# Editing an antibody Fv against a kinesin light chain

The target was a kinesin light chain from Omphalotaceae, possibly just one domain of it.

Target sequence: MLEEEVLLLRKQVIGEQHPNTLTSINNLAMTYHHRGKLEEAEKLGEEVVLLCKQAIGEHHPKTLTSMNNLASIYHTCGKLQEANQLKKQLLLLST

Starting Fv, with each chain numbered sequentially: VH: EVQLVQSGAEVKKPGESLKISCKGSGYGFTLLEIHWVRQAPGQRLEWMGSIRSLSGRTAYNQKFKDRFVFSLDTSVSTAYLQISSLKAEDTAVYYCAREHLLVMEYWGQGTTVTVSS VL: DIQMTQSPSSVSASVGDRVTITCSASQGVDRYVNWYQQKPGKAPKLLIYHASSLQSGVPSRFSGSGSGTDFTLTISSLQPEDFATYYCQYNRGYHSTFGGGTKLEIK

Backbone model:
């Protein structure tokens, strides 16, 4: 909640594709994940993967980290096919 | 700059179909999650549902689970709303909006649909 | 389903007046309520997010408050350009709900 307000302000000041904004979105997604707010974690996790791919490319370490985190969120949500598909993409992009 | 641009106004007869487009434009724009909102003449805003651009997953307001289909073409940064078997009661303005960080901050200009005999 | 009940449905006020619009949720929604302004023929414009946070570019005369079930939008000194309809919205999880709207007419 307070973290969401700070993050939206940061986005307004430095933009949604700035590396600091992307890191903050990923951290918030993982915070929601740990708090058991799984729908919110999934939504933000998907958003940060898309924004990272657009801003810094699919091979960038931060993009790969965001994909790995989203796979973990999918797994916790019981979305095992989505998690496995993402892990396969991670393997291909890491080679 | 960053914006959602919707297709133009439509005048249709009952029983016809239509497809409204919602294109994201601007440097670095990403669709993320697109919501559809209806507003009949003189009426309140009415949430229809959403579609996520990464997964393609949809959520529909129960009222709109029939005849209304959300879709995406991410290669052209465009979301679509398809309405089949049009009825007079579908006369409304249809908006798309992008959700980011759980807030709908970017809205399309709206597409006016008139369904009359 | 969560329902948002907005009141009043319309308000008539003069420039310089303080205007308060309320919105009640049918169950607890924490702070996940947003406020929009809509002028005739235009898309809604976000004013307030998460109950009380002011969107960038929105004048400071607009403010929001509340948590749980009861929320308010306040315009501290009404200006001629504030003629519009105002909506509250719950937006969380897999669902969103708008209030019925409040039409603000300036005398």
């Amino acid at each position: 909640m307070l973290e969401e307000e700070v993050l939206l302000l940061r986005k307004q000041v430095i933009g949604e594709q700035h590396p600091n904004t992307l890191t903050s979105i990923n951290n918030l997604a993982m915070t929601y994940h740990h708090r058991g707010k799984l729908e919110e974690a999934e939504k933000l996790g998907e958003e940060v993967v898309l924004l990272c791919k657009q801003a810094i490319g699919e091979h960038h370490p931060k993009t790969l980290t965001s994909m790995n985190n989203l796979a973990s969120i999918y797994h916790t949500c019981g979305k095992l096919q989505e998690a496995n598909q993402l892990k396969k993409q991670l393997l291909l992009l890491s080679t | 700059e960053v914006q959602l641009v919707q297709s133009g106004a439509e005048v249709k007869k009952p029983g016809e179909s239509l497809k409204i487009s919602c294109k994201g434009s601007g440097y670095g724009f990403t669709l993320l999650e697109i919501h559809w909102v209806r507003q009949a003449p003189g009426q309140r805003l009415e949430w229809m549902g959403s579609i996520r651009s990464l997964s393609g997953r949809t959520a529909y307001n129960q009222k709109f689970k029939d005849r209304f289909v959300f879709s995406l073409d991410t290669s052209v940064s465009t979301a679509y709303l398809q309405i089949s078997s049009l009825k007079a009661e579908d006369t409304a303005v249809y908006y798309c909006a992008r959700e980011h960080l759980l807030v709908m901050e970017y809205w399309g200009q709206g597409t006016t649909v008139t369904v009359s005999s | 389903d969560i329902q948002m009940t907005q009141s009043p449905s319309s308000v008539s006020a003069s420039v310089g007046d303080r205007v308060t619009i309320t919105c009640s949720a049918s169950q607890g929604v924490d702070r996940y309520v947003n406020w929009y302004q809509q002028k005739p023929g235009k898309a809604p414009k976000l004013l307030i997010y998460h109950a009380s946070s002011l969107q960038s570019g929105v004048p400071s005369r607009f403010s929001g408050s509340g948590s749980g079930t009861d929320f308010t939008l306040t315009i501290s000194s009404l200006q001629p350009e504030d003629f519009a309809t105002y909506y509250c919205q719950y937006n969380r999880g897999y669902h969103s709900t708008f209030g019925g709207g409040t039409k603000l007419e300036i005398k």

Every structure and outcome below is a computed prediction, and none has been checked by measurement.

## Step 1: light Ser96→Val

The complex with light Ser96→Val was predicted to be about as tight as the starting one, which stayed as the current lead. Neither serine nor valine made lasting contact with the target from this CDR-L3 position, so the greasier side chain had no evident surface to bury.

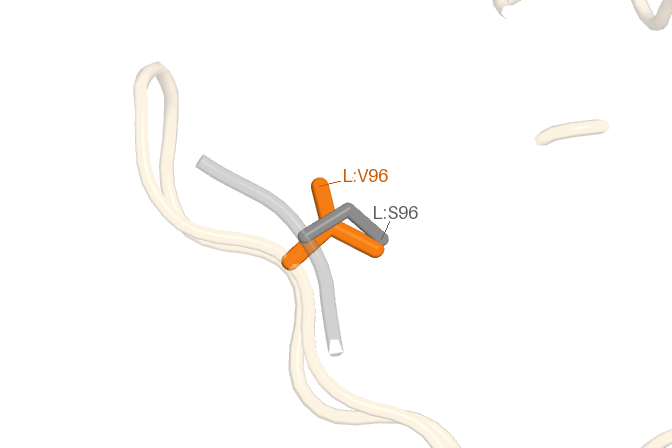
Light Ser96→Val has no target residue near enough to draw; in these close-ups, old side chains are gray, new ones orange and target residues blue. Each close-up shows one of several predicted models, with close polar atoms joined by dashes; only those that persist from model to model count as bonds in the text.

## Step 2: heavy Glu105→Gln

Here's what heavy Glu105→Gln did in the model: it raised affinity, and the variant became the current lead. In CDR-H3, the glutamate had formed a salt bridge with the target's Lys11, but also sat near the target's negatively charged Glu16. Glutamine held Lys11 through a hydrogen bond instead. It probably helped by keeping the partner while removing the repulsion.

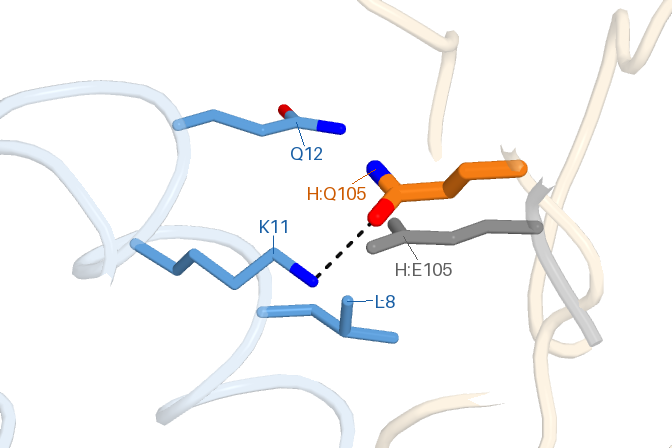
Heavy Glu105→Gln, with the target's Leu8, Lys11 and Gln12.

## Step 3: heavy Gly28→Asn

With heavy Gly28→Asn, the predicted hold on the target loosened, and the replacement was dropped. Asparagine kept this CDR-H1 position's backbone hydrogen bond to the target's Gln17 and added one to its Gln54. Elsewhere, heavy Thr30 left the target's Leu50, and heavy Arg52 and Arg57 lost salt bridges to its Glu39, though other contacts formed. The loop may need glycine's flexibility, but the contacts gave no clear answer.

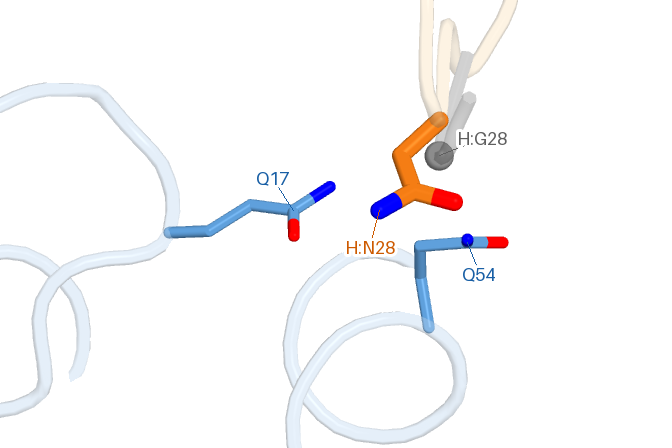
Heavy Gly28→Asn, with the target's Gln17 and Gln54.

## Step 4: heavy Ser53→Thr

Predicted affinity after heavy Ser53→Thr stood below that of the current lead. The CDR-H2 serine had only grazed the target's Leu50, whereas threonine, with its extra methyl, rested against it. Meanwhile heavy Thr30 lost Leu50, and heavy Ser55 lost its hydrogen bond to the target's Glu46. The branched side chain may have won its contact at its neighbours' expense.

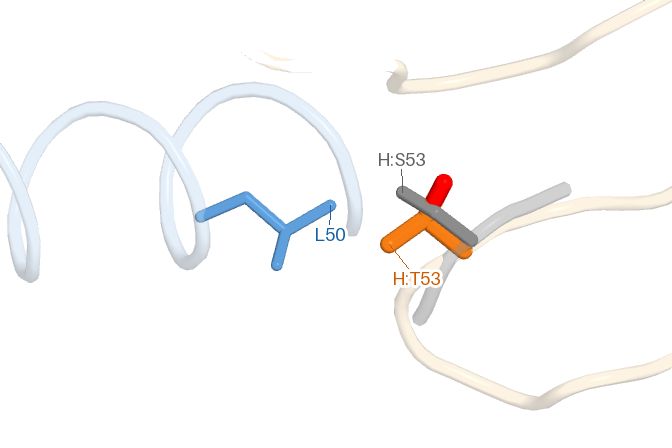
Heavy Ser53→Thr, with the target's Leu50.

## Step 5: heavy Leu102→Val and Val103→Pro

The complex bearing heavy Leu102→Val and Val103→Pro was likely far looser than with the current lead, so neither was kept. In CDR-H3, Leu102 had leaned on the target's Glu4, and Val103 on its Leu8. Afterward, Val102 took over Leu8 and Pro103 made no persistent contact. A shorter side chain beside a backbone-restricting proline could have reshaped the loop, but their effects could not be separated.

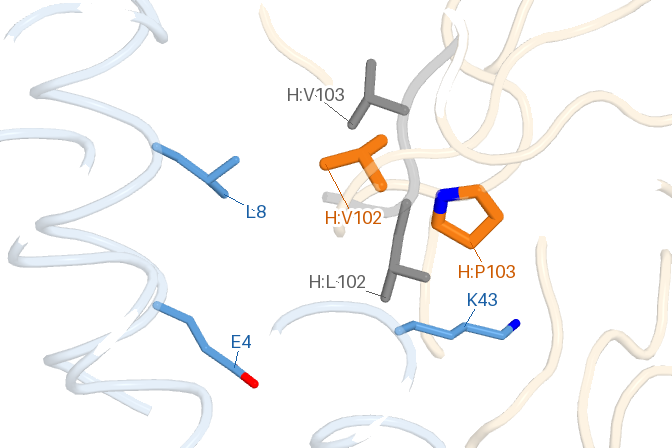
Heavy Leu102→Val and Val103→Pro, with the target's Glu4, Leu8 and Lys43.

## Step 6: heavy Leu32→Trp

Heavy Leu32→Trp sharply lowered predicted affinity and was discarded. The CDR-H1 leucine had nestled against the target's Glu47, Leu50 and Leu51. Tryptophan hydrogen-bonded to the target's Glu16 but gave up Leu50, and the binder settled into a different position, breaking the bond from heavy Gly28 to the target's Gln17. The large ring was probably too much for a patch that leucine already fitted.

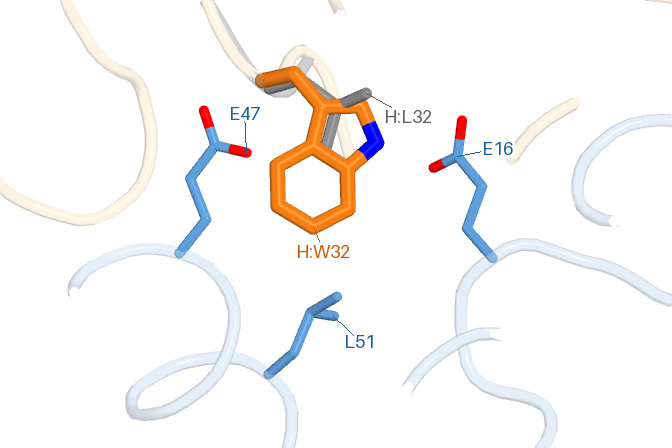
Heavy Leu32→Trp, with the target's Glu16, Glu47 and Leu51, and the old binder overlaid on the new pose.

## Step 7: heavy Glu33→Leu

With heavy Glu33→Leu, the modelled hold tightened, and this design became the current lead. The CDR-H1 glutamate had paired with the target's Lys43 while lying close to its Glu47. Leucine gave up the salt bridge and lay against Lys43, whose long hydrocarbon stem can accept a nonpolar neighbour. As in step 2, escaping a nearby acid seemed to be worth more than the ion pair.

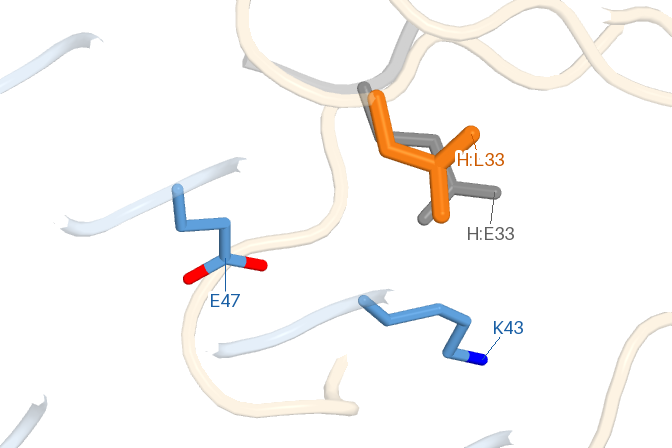
Heavy Glu33→Leu, with the target's Lys43 and Glu47.

## Step 8: heavy Arg57→Asp

Expected affinity after heavy Arg57→Asp fell far below that of the current lead, which was retained. From CDR-H2, arginine had formed salt bridges with the target's Glu42 and Glu82, despite lying against its positive Lys79. The aspartate variant could not be placed reliably on the target, so its contacts were unknown. Reversing the charge presumably turned attraction to those glutamates into repulsion.

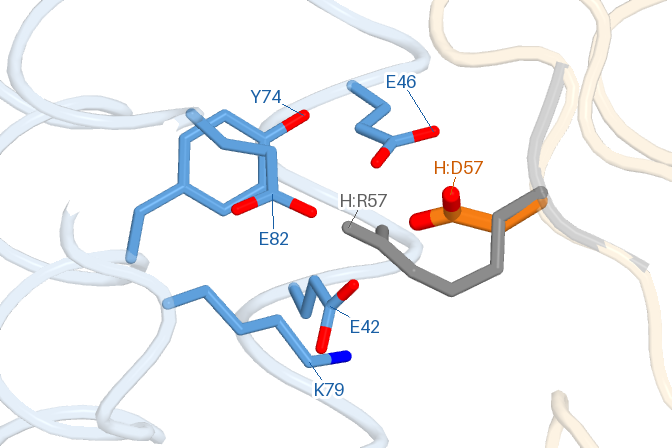
Heavy Arg57→Asp, overlaid on the earlier design's pose, with the target's Glu42, Glu46, Tyr74, Lys79 and Glu82.

## Step 9: heavy Arg52→Tyr

The complex carrying heavy Arg52→Tyr was predicted to be much looser than with the current lead, and was set aside. This CDR-H2 arginine had formed salt bridges with the target's Glu42 and Glu46. Tyrosine touched the target's Lys43 and Glu46 and hydrogen-bonded to the Lys43 backbone, but offered no charge. The binder moved, pulling heavy Leu32 off the target's Leu50 and Leu51, which suggested that the arginine helped anchor the whole arrangement.

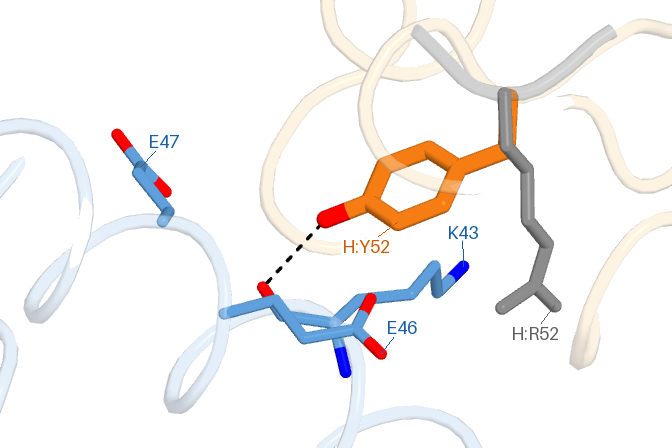
Heavy Arg52→Tyr, with the target's Lys43, Glu46 and Glu47, and the old binder overlaid on the new pose.

## Step 10: light Ser56→Arg

Here's what light Ser56→Arg did to predicted affinity: it left it about the same, so the current lead stood. The CDR-L2 serine had only brushed the target's Gln12. Arginine lay along that residue and hydrogen-bonded to its backbone. That gain may have been offset by the cost of pinning down a long, flexible side chain.

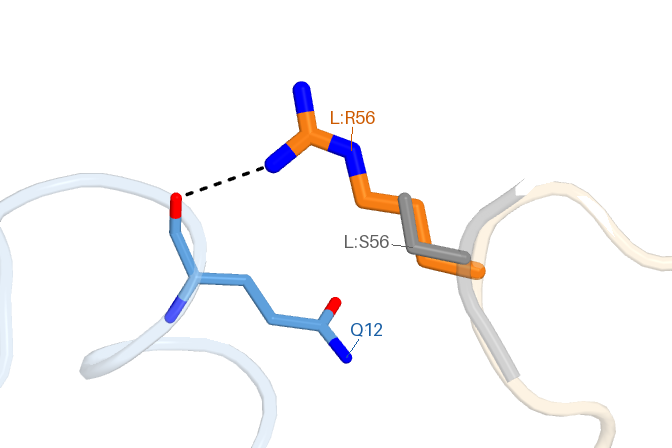
Light Ser56→Arg, with the target's Gln12.

## Step 11: light Gly93→Ile

With light Gly93→Ile, the computed hold loosened greatly, and the glycine stayed. Its CDR-L3 backbone had hydrogen-bonded to the target's Lys43. Isoleucine lost that bond and pressed against the target's Glu39, Glu40 and Lys43. On either side, light Arg92 lost its salt bridge to the target's Glu4, and light Tyr94 its hydrogen bond to the target's Glu42. A bulky hydrophobic group among charged residues probably disturbed the loop's close approach.

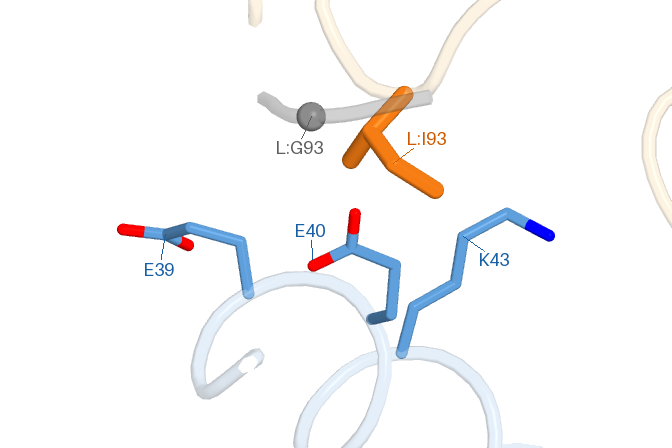
Light Gly93→Ile, with the target's Glu39, Glu40 and Lys43.

## Step 12: heavy Leu54→Ile

Predicted affinity after heavy Leu54→Ile stood roughly level with that of the current lead, and the leucine was kept. Both isomers reached from CDR-H2 to the target's Glu46, Val49 and Leu50. This largely nonpolar patch seemed indifferent to where the side chain branched.

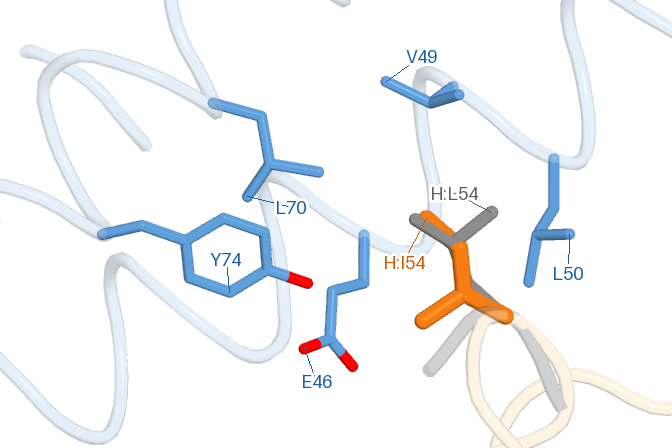
Heavy Leu54→Ile, with the target's Glu46, Val49, Leu50, Leu70 and Tyr74.

## Step 13: heavy His100→Gly and light Tyr94→Phe

The complex bearing heavy His100→Gly and light Tyr94→Phe was likely tighter than with the current lead, and both were carried forward. In CDR-H3, histidine had hydrogen-bonded to the target's Lys11 and Glu16, whereas glycine only skimmed its Glu47. In CDR-L3, tyrosine had hydrogen-bonded to the target's Glu39, Glu42 and Lys79, whereas phenylalanine simply rested on its Glu42 and Lys43.

The lost bonds did not explain the gain. One possibility is that the binder seated better, since heavy Thr30 picked up the target's Leu51, and heavy Ser53 its Leu50. Neither replacement was tested alone, so neither could take the credit.

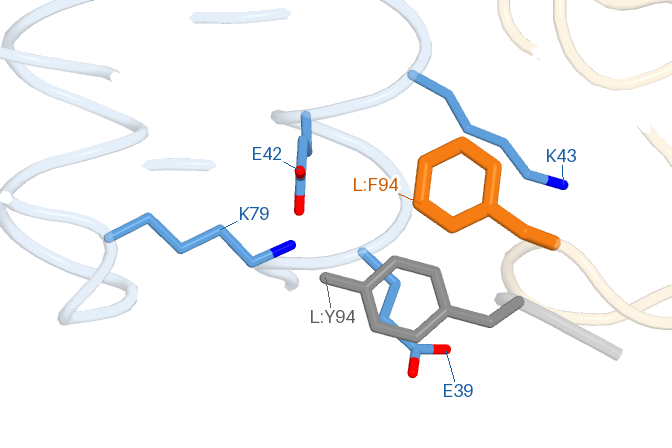
Light Tyr94→Phe, with the target's Glu39, Glu42, Lys43 and Lys79.

## Step 14: heavy Leu102→Ile

Heavy Leu102→Ile lowered modelled affinity and was not adopted. In the current lead, this CDR-H3 leucine lay against the target's Glu40, Lys43 and Leu44. Isoleucine met the target's Glu4 instead, and neighbouring heavy Leu101 came off its Leu8. Like the valine in step 5, isoleucine branches next to the backbone, a shape that may fit this spot poorly.

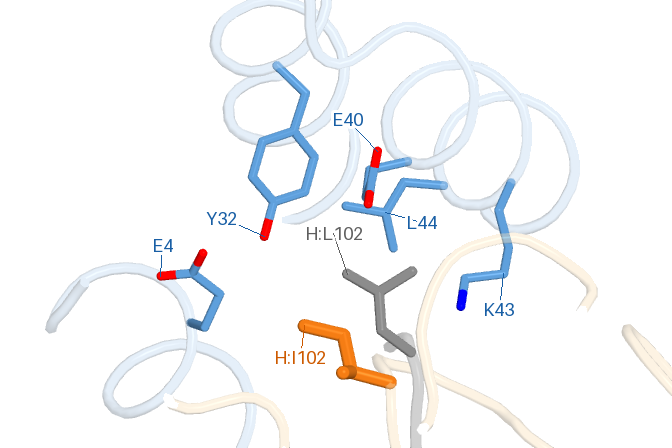
Heavy Leu102→Ile, with the target's Glu4, Tyr32, Glu40, Lys43 and Leu44.

## Step 15: light Phe94→Ile

With light Phe94→Ile, the predicted hold was essentially unchanged, and the phenylalanine remained. The ring had covered the target's Glu42 and Lys43, while isoleucine touched its Glu39. Heavy Arg52 gained a salt bridge to that same Glu39, but light Arg31 lost one to the target's Glu4. These exchanges may have cancelled out, and an aromatic ring did not appear essential here.

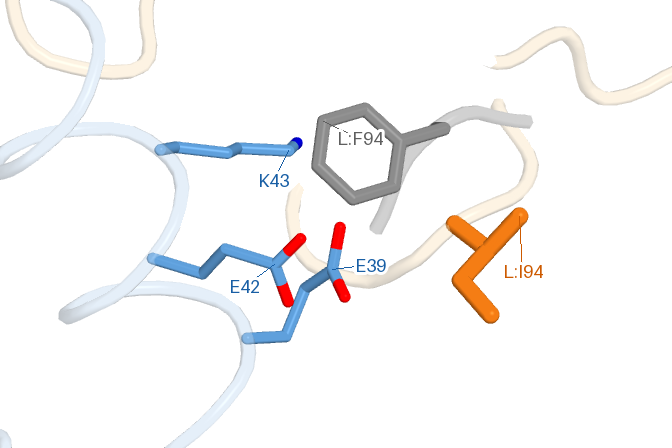
Light Phe94→Ile, with the target's Glu39, Glu42 and Lys43.

## Step 16: heavy Leu33→Glu and light Arg92→Lys

Computed affinity after heavy Leu33→Glu and light Arg92→Lys stood below that of the current lead, so both were dropped. At heavy position 33, leucine and glutamate alike only grazed the target's Lys43, and the original salt bridge did not return. In CDR-L3, arginine had paired with the target's Glu39 and Glu40, while lysine found no stable partner despite its matching charge. Arginine's broader, longer head may matter, but step 7 suggested that restoring the glutamate could also have cost something.

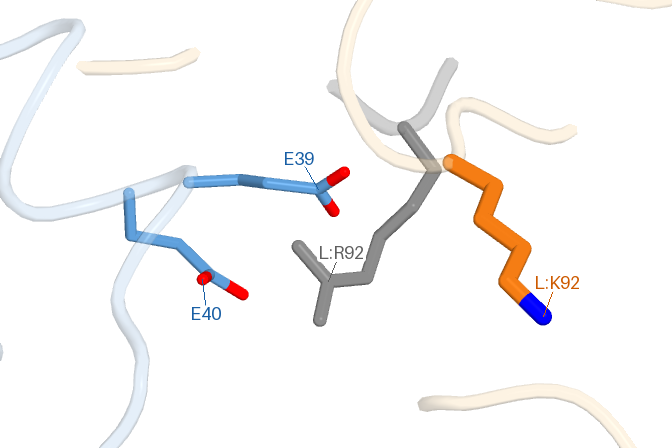
Light Arg92→Lys, with the target's Glu39 and Glu40.

## Step 17: heavy Leu33→Phe and Arg98→Ser

The complex with heavy Leu33→Phe and Arg98→Ser was expected to be far looser than with the current lead, and neither replacement survived. Phenylalanine made fuller contact with the target's Lys43 than leucine had. In CDR-H3, serine shed arginine's unfavorable proximity to the target's Lys11, but also its salt bridge to the target's Glu16. Heavy Gly28 lost its bond to the target's Gln17 as well. The missing salt bridge, the bulkier ring or both could have been responsible.

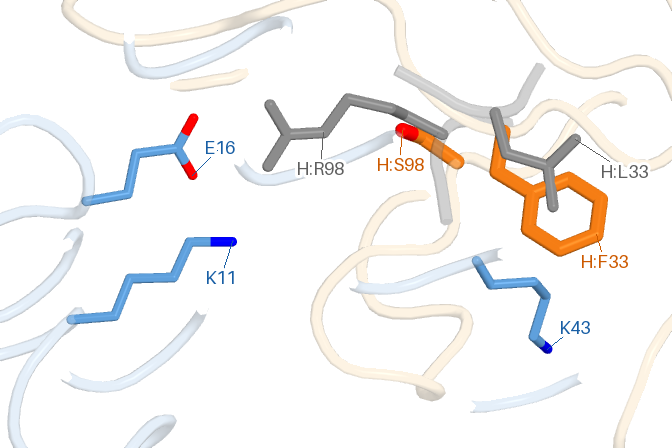
Heavy Leu33→Phe and Arg98→Ser, with the target's Lys11, Glu16 and Lys43.

## Step 18: heavy Leu54→Phe

Here's what heavy Leu54→Phe did in the model: it kept affinity about the same, and the current lead held. Leucine had touched the target's Glu46 and Leu50, and phenylalanine extended that reach to its Val49, Leu70 and Tyr74. However, heavy Thr30 and Ser53 both slipped off the target's Leu50. The ring seemed to redistribute the packing without improving it.

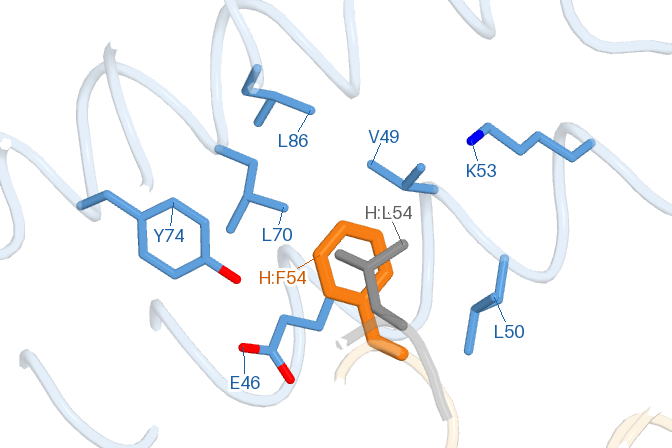
Heavy Leu54→Phe, with the target's Glu46, Val49, Leu50, Lys53, Leu70, Tyr74 and Leu86.

## The final design

The best design came from step 13 and carried heavy Glu33→Leu, His100→Gly and Glu105→Gln, plus light Tyr94→Phe. It was predicted to bind far better than the starting Fv, with a confidently modelled interface.

Final sequence: VH: EVQLVQSGAEVKKPGESLKISCKGSGYGFTLLLIHWVRQAPGQRLEWMGSIRSLSGRTAYNQKFKDRFVFSLDTSVSTAYLQISSLKAEDTAVYYCAREGLLVMQYWGQGTTVTVSS VL: DIQMTQSPSSVSASVGDRVTITCSASQGVDRYVNWYQQKPGKAPKLLIYHASSLQSGVPSRFSGSGSGTDFTLTISSLQPEDFATYYCQYNRGFHSTFGGGTKLEIK

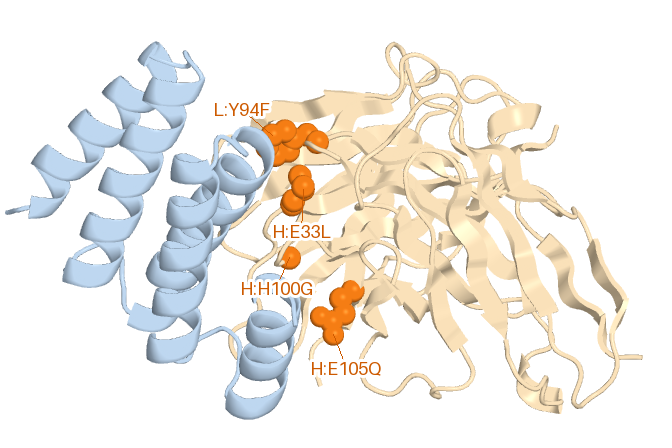
The whole final complex, with the target pale blue, the binder pale orange and side chains that differ from the start as orange spheres.

## What this target wants from a binder

The predictions favored arginines facing the target's acidic helical surface: heavy Arg52 at Glu42 and Glu46, heavy Arg57 at Glu82, and light Arg92 at Glu39 and Glu40. Heavy Arg98 did the same at the target's loop residue Glu16. The case was clearest for heavy positions 52 and 57, where replacements were tested alone.

Where a target lysine had an acidic neighbour, neutral side chains could beat glutamate, as heavy Leu33 and Gln105 did. Not every acid had to go, since heavy Glu99 still paired with the target's Lys43.

For packing, the models favored leucine at heavy 32, against the target's Leu50 and Leu51, and at heavy 102, against its Lys43 and Leu44. Heavy Leu101, never varied, covered the target's Leu7, Leu8 and Ile25. Heavy 54 and light 94 accepted different hydrophobic shapes, and the replacements at light 56 and 96 made little difference. Glycine at heavy 100 and phenylalanine at light 94 were favored as a pair.

The predictions argued against adding side chains at heavy Gly28 and light Gly93, whose backbones bonded to the target's Gln17 and Lys43. They also disfavored a large ring at heavy 32 and branching next to the backbone at heavy 53 or 102. Above all, they favored preserving the surrounding fit, because a new contact often came at the cost of an existing one.